# Substitutions in a minibinder against a PKHD-type hydroxylase

The target is the Fe2OG dioxygenase domain of the PKHD-type hydroxylase A9601_13531 from *Prochlorococcus marinus*.

Target sequence: LIHGIMFTKSQKNMGYGRHVDNPFMSSGRSDLSFTISLTPKDLYEGGELIIETINSENKFKLNAGEIIIYPSTYLHSVEKILSGERIVCVGWIES

Starting binder sequence: QNSDLARRARENIEGEGPERLRLEEILPPDISPADFQDFLLDLGRRLAAGEELPDYEPAGQIGNVRLYRLRQRDRATEALYDAFRRWLRAR

Predicted structure:
């Protein structure tokens, strides 16, 4: 069950600190998190999504239309935007 | 509905957090917000069920992190995102 869909824009100096997503939202339980990029990656600098897996830190910068999906219990962050705008659709899945 | 905002309020330490947008503020004028929302709901349902994504192909996996990209020849979905990309570039 998908829930919590929202759209966000990040501009210069905006980012997300290291965190996990809330496992119990008013809209549902968060088992998986997803992000759909709406901005071509050449239109902004910075703003990589960093996801910590068991053995590594992994950085992702999606092109428009690309999707990343990951367990909501994973620590992740979004690096600050250095220029341009990062626009994404995020949401959660209750499995 | 307030869960992501509450999460950000508890975790905000270093800079300004992202601005929340209404769908109407970001979509090109020729793309219906309702149609795009229906597209997202169908996509999310397929992702949750582990079903094939007809408009997407796997683009990699690192552990339980999965990536998808648009299929090269799927004109309907690609046209939607292409229109959105053109609109963003024109701003």
């Amino acid at each position: 069950l998908i829930h919590g869909i929202m759209f966000t824009k990040s501009q210069k100096n905006m980012g997300y600190g290291r965190h996990v997503d809330n496992p119990f939202m008013s809209s549902g339980r968060s088992d998986l998190s997803f992000t759909i990029s709406l901005t071509p990656k050449d239109l902004y600098e910075g703003g990589e999504l960093i996801i910590e897996t068991i053995n590594s830190e992994n950085k992702f910068k999606l092109n428009a239309g690309e999707i990343i999906i990951y367990p909501s219990t994973y620590l992740h962050s979004v690096e600050k935007i250095l220029s341009g705008e990062r626009i994404v659709c995020v949401g959660w899945i209750e499995s | 509905q307030n869960s992501d905002l509450a999460r950000r309020a508890r975790e905000n330490i270093e800079g300004e957090g992202p601005e929340r947008l209404r769908l109407e503020e970001i979509l090109p004028p020729d793309i219906s917000p309702a149609d795009f929302q229906d597209f997202l709901l169908d996509l999310g349902r397929r992702l949750a069920a582990g079903e094939e994504l007809p408009d997407y192909e796997p683009a990699g996996q690192i552990g339980n992190v999965r990536l998808y990209r648009l299929r090269q020849r799927d004109r309907a979905t690609e046209a939607l995102y292409d229109a959105f990309r053109r609109w963003l570039r024109a701003r």

All structures and binding outcomes here are computed predictions, not measurements.

## Arg20→Pro + Leu21→Ile + Tyr56→Glu

The predicted effect on affinity is strongly detrimental. In the baseline, binder Arg20 rests on target Met6, Leu21 pairs its backbone with target Phe7, and Tyr56 packs against target Ile67 while hydrogen-bonding to the backbone of target Gly65. Glutamate would put charge beside a nonpolar side chain, but the variant has no reliable pose and the three effects cannot be separated. The starting design remains the baseline.

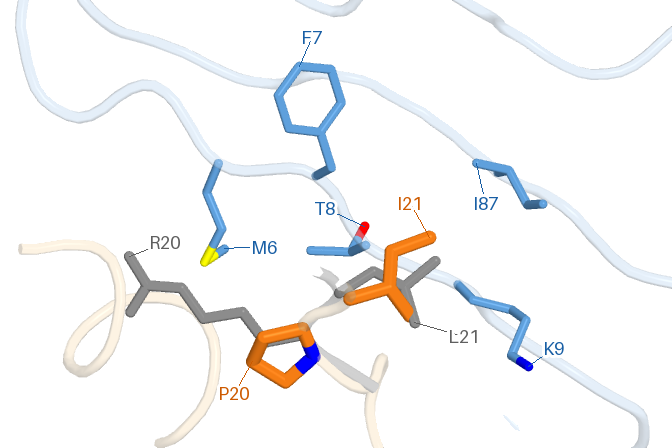
Leu21→Ile and Arg20→Pro near target Met6, Phe7, Thr8 and Lys9, with old side chains gray, new ones orange and target residues blue. Here and below, any dashes link polar atoms that lie close in one sampled model; some don't hold up in repeat predictions, and the text doesn't count them.

## Ile26→Trp

When this substitution is modeled, the complex is greatly destabilized. Binder Ile26, in a loop, lies against target Phe7 and Ile87. With tryptophan, no dependable arrangement emerges, perhaps because the large indole cannot fit this hydrophobic patch. Isoleucine stays.

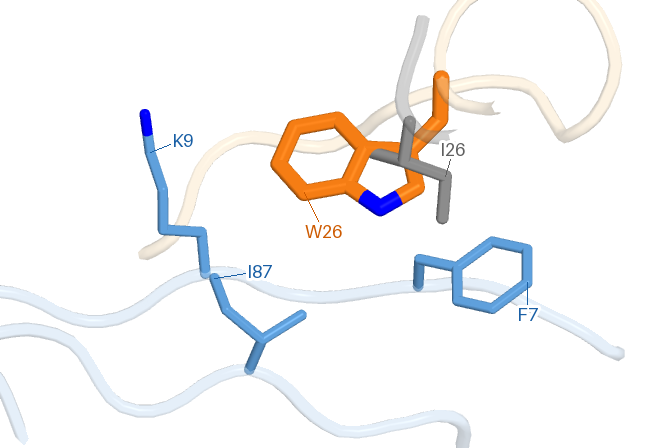
Ile26→Trp near target Phe7, Lys9 and Ile87, with the old binder superimposed on the new pose.

## Leu43→Val

Relative to the baseline, valine greatly weakens the predicted association. Leu43 reaches from the binder's second helix to target Ile67, whereas the variant cannot be placed with confidence. Valine is shorter and less suited to helices, so it may compromise both the contact and its support. Leucine is retained.

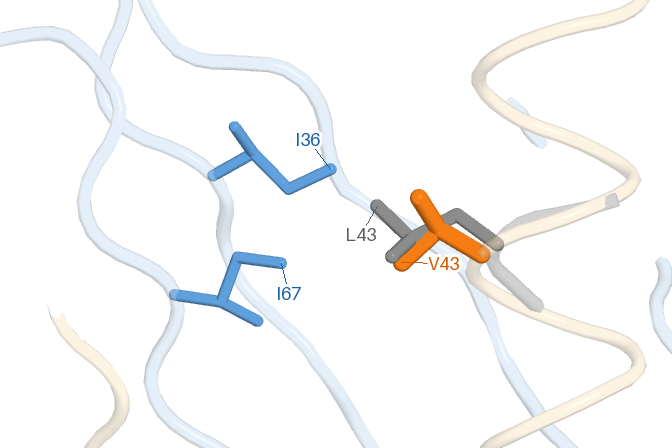
Leu43→Val beside target Ile36 and Ile67.

## Ile62→His + Val65→Met + Arg91→Tyr

In the model, this variant looks like a large step backward, and it is dropped. On the binder's strands, Ile62 touches target Asn58 and Phe60, while Val65 sits among target Ile51, Phe60, Ile68, Tyr70 and Tyr74. Binder Arg91 forms a salt bridge with target Glu85, though near the like charge of target Lys9. The new contacts are uncertain; disturbed hydrophobic packing and the lost salt bridge are both possible causes.

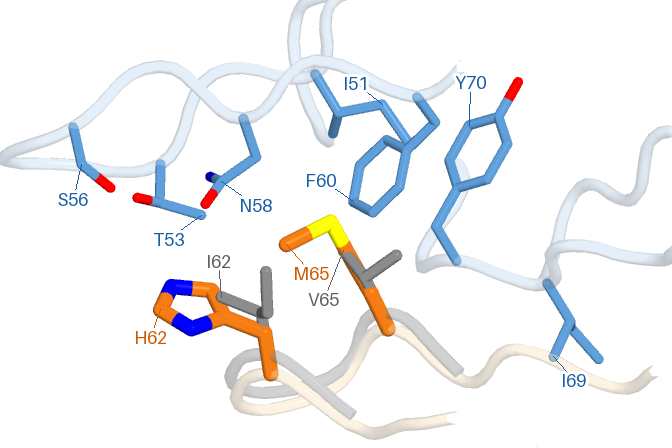
Val65→Met and Ile62→His near target Ile51, Asn58, Phe60 and Tyr70.

## Ser3→Trp + Tyr56→Asp

The expected effect on affinity is severely detrimental, leaving the baseline unchanged. Ser3, in the binder's first helix, only grazes target Asn22, while Tyr56, on its first strand, engages target Gly65 and Ile67. Aspartate lacks the ring's reach and nonpolar surface, which may explain the loss. There is no trustworthy pose, however, and tryptophan could also contribute.

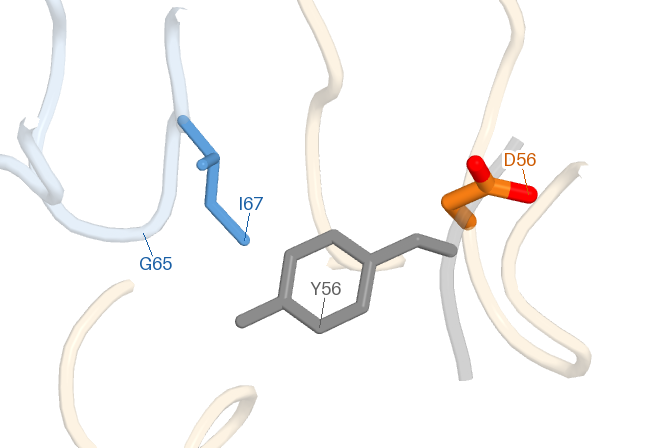
Tyr56→Asp beside target Gly65 and Ile67.

## Pro18→Val + Tyr68→Met

Modeling this pair sharply destabilizes the complex, and neither substitution is kept. Binder Pro18 rests on target Thr8 and Tyr16, and binder Tyr68 meets target Ile67 through both packing and backbone hydrogen bonding. The variant's placement is unresolved. Losing proline may loosen the loop, and flexible methionine may support the strand pairing less well.

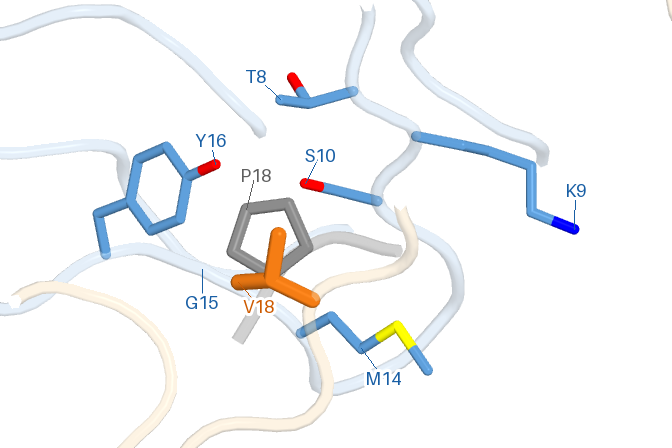
Pro18→Val near target Thr8, Gly15 and Tyr16.

## Arg8→Tyr

Compared with the baseline, tyrosine slightly strengthens the predicted association. Arg8, in the binder's first helix, has no persistent target partner. Tyrosine lies along the target loop from His19 to Asn22 and hydrogen-bonds to the backbones of Val20 and Asn22. Binder Asp4, Leu5 and Asn12 also gain contacts, suggesting that the ring helps seat this helix. The variant becomes the baseline.

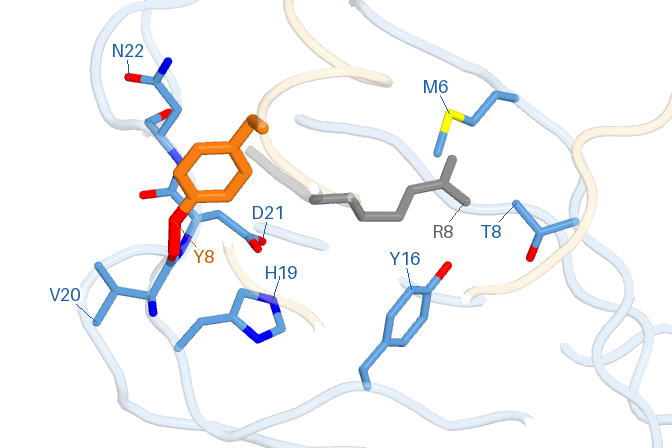
Arg8→Tyr with target His19, Val20, Asp21 and Asn22.

## Gln1→Tyr

This variant looks like an improvement in predicted binding and is carried forward. Binder Gln1 makes a backbone hydrogen bond to target Ser26, but tyrosine finds no lasting contact. The pose shifts: binder Tyr56 and Leu80 gain packing against target Gly65, while the first helix loses contacts with target Met6, Asp21 and Ser26. The new residue's own contacts do not explain the gain.

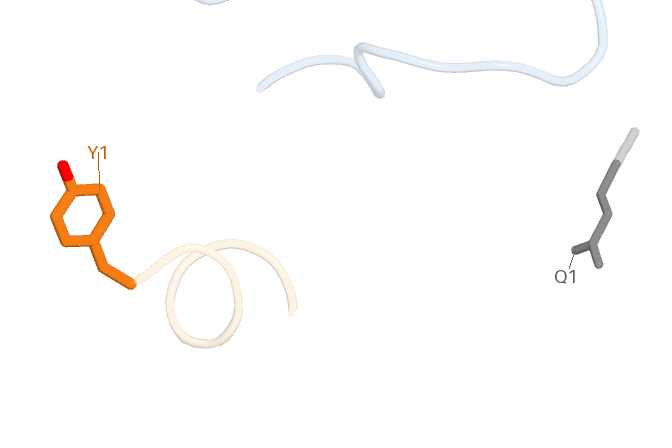
Gln1→Tyr, with the old binder superimposed on the new pose and no target residue near enough to draw.

## Tyr8→Val + Pro18→Ile

The computed effect on affinity is strongly detrimental, so the baseline stands. Binder Tyr8 has no steady partner in the current pose, whereas valine touches target Leu75. Binder position 18 trades target Tyr16 for Ser10, Met14 and Gly15. The binder also moves, losing packing against target Ile5 and Gly65, which may outweigh the new contacts.

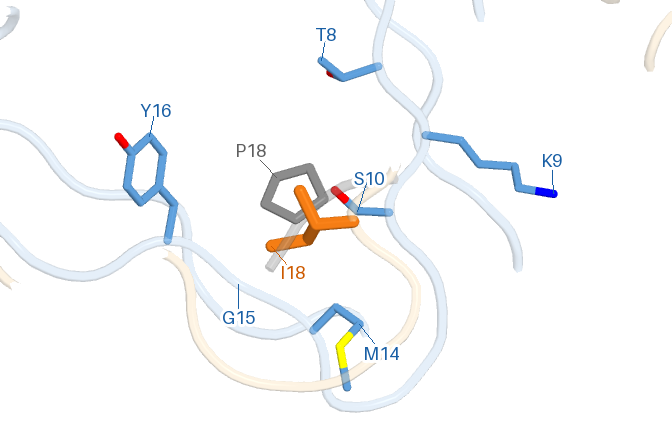
Pro18→Ile near target Ser10, Met14, Gly15 and Tyr16.

## Leu21→Ile + Ala76→Pro

When these substitutions are modeled, the complex is stabilized. Binder Ile21 preserves the backbone bond to target Phe7 and the packing from Phe7 to Lys9, but loses target Ile87. In the binder's third helix, Pro76 settles against target Asn63 and Ala64, which alanine only brushes, and binder Gln37 gains contact with target Phe7. Proline's ring may fill that space better, though its contribution is not isolated. Both enter the baseline.

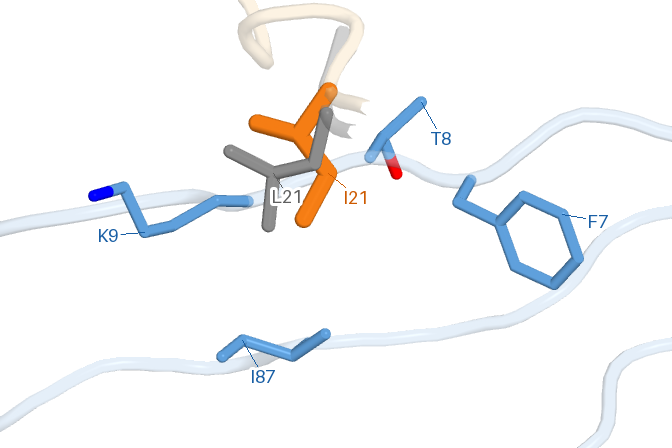
Leu21→Ile with target Phe7, Thr8, Lys9 and Ile87.

## Arg20→Pro + Leu41→Ala

Relative to the baseline, this pair leaves the predicted association about the same and is not adopted. Binder position 20 gives up target Met6, and binder Ala41 only skims target Ile2 and Ile5, where leucine packs. New contacts between the first helix and target Arg18 and Leu75 may compensate, or the lost packing may matter little.

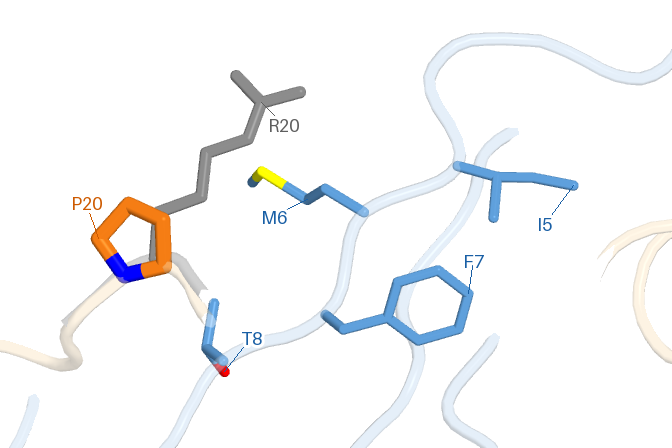
Arg20→Pro beside target Ile5, Met6, Phe7 and Thr8.

## Gly60→Arg + Asn64→Asp + Val65→Ile

In the prediction, this variant looks like a slight improvement, and it becomes the baseline. Unlike glycine, binder Arg60 hydrogen-bonds to the backbone of target Lys59 and leans on Phe60. Binder Asp64 retains contacts with target Pro71 and Tyr74. Binder Ile65 keeps valine's hydrophobic neighbors and branched shape, possibly filling the site more fully, although binder Leu67 loses target Phe60. No single substitution can be credited.

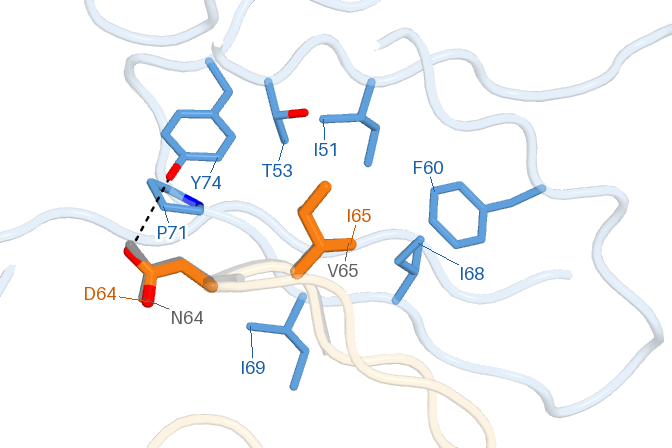
Val65→Ile and Asn64→Asp among target Ile51, Phe60, Ile68, Pro71 and Tyr74.

## Leu5→Phe + Leu41→Ala + Gly44→Ala

The predicted effect on affinity is slightly beneficial, and all three are kept. Binder position 5 goes from no steady contact to grazing target Tyr16. In the binder's second helix, position 41 switches from target Ile5 to Ile2, and Ala44 packs against target Phe34, which glycine scarcely reaches. Binder Arg45 gains target Ile2, while binder Asp64 loses its hydrogen bond to target Tyr74. Replacing glycine may add packing and steady the helix, but the effects are inseparable here.

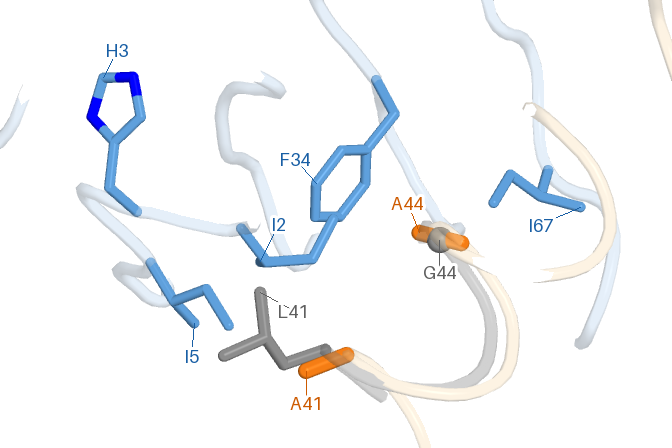
Gly44→Ala and Leu41→Ala near target Ile2, Ile5 and Phe34.

## Tyr1→Gln + Arg20→Pro

When this pair is modeled, the stability of the complex is essentially unaffected, and the baseline holds. Binder Gln1 makes only glancing contacts where tyrosine has no steady ones, and position 20 again releases target Met6. Binder Tyr8 picks up target Met6, Tyr16 and Trp92, perhaps offsetting that loss and others at target Ile2 and Leu38.

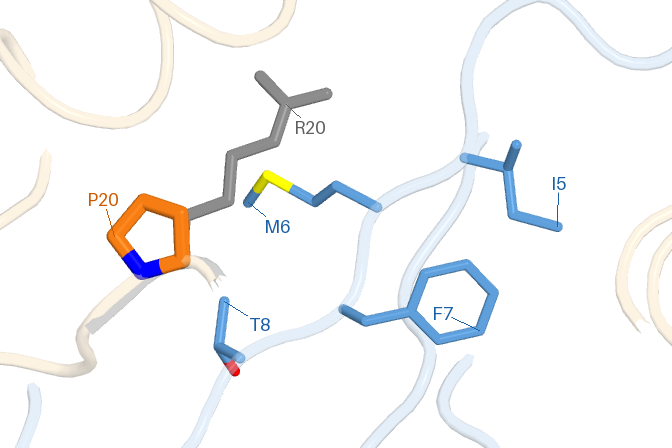
Arg20→Pro near target Met6, Phe7 and Thr8.

## Pro18→Tyr

Against the baseline, tyrosine weakens the predicted association and is rejected. Binder Pro18 now touches target Thr8; tyrosine adds target Met6 and Tyr16. Binder Phe5 also gains contacts, while binder Ile26 loses target Leu38. The added packing does not explain a decline, so proline's restraint of the loop may matter more than extra surface.

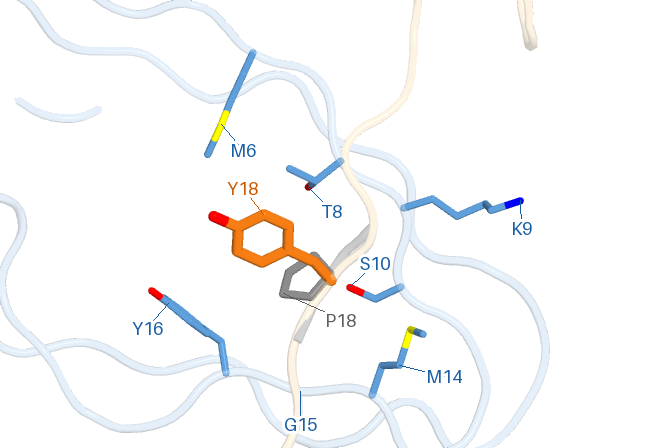
Pro18→Tyr with target Met6, Thr8 and Tyr16.

## The resulting design and the target's preferences

The best design carries Gln1→Tyr + Leu5→Phe + Arg8→Tyr + Leu21→Ile + Leu41→Ala + Gly44→Ala + Gly60→Arg + Asn64→Asp + Val65→Ile + Ala76→Pro. Its interface is confidently modeled, and it is predicted to bind far better than the start.

Final binder sequence: YNSDFARYARENIEGEGPERIRLEEILPPDISPADFQDFLADLARRLAAGEELPDYEPARQIGDIRLYRLRQRDRPTEALYDAFRRWLRAR

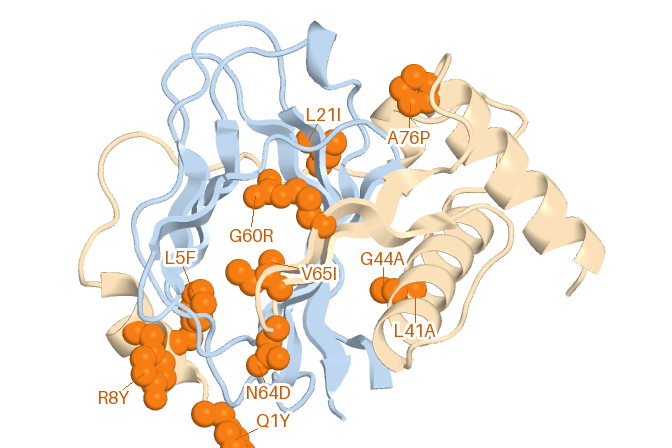
The whole final complex, with the target pale blue, the binder pale orange and side chains that differ from the start as orange spheres.

The predictions favor backbone pairing in two regions: binder loop residues 16, 19 and 21 with target Gly15, Lys9 and Phe7, and binder strand residues 66 and 68 with target Ile69 and Ile67. Around these, they favor fitted aliphatic side chains, namely binder Ile21, Leu23 and Leu40 around target Phe7, Ile26 against target Ile87, and Ile62 and Ile65 against target Phe60. Binder Ala44, Arg60 and Pro76 add contacts, though each is tested only in combination. Tyrosines at binder positions 1 and 8 help individually, the former apparently indirectly, while positions 20 and 41 appear tolerant.

The predictions disfavor tryptophan at binder position 26 and valine in place of Leu43. They also favor keeping Pro18, since every variant replacing it fares worse, and Tyr56, since both variants with an acidic residue there fare far worse, albeit alongside other substitutions.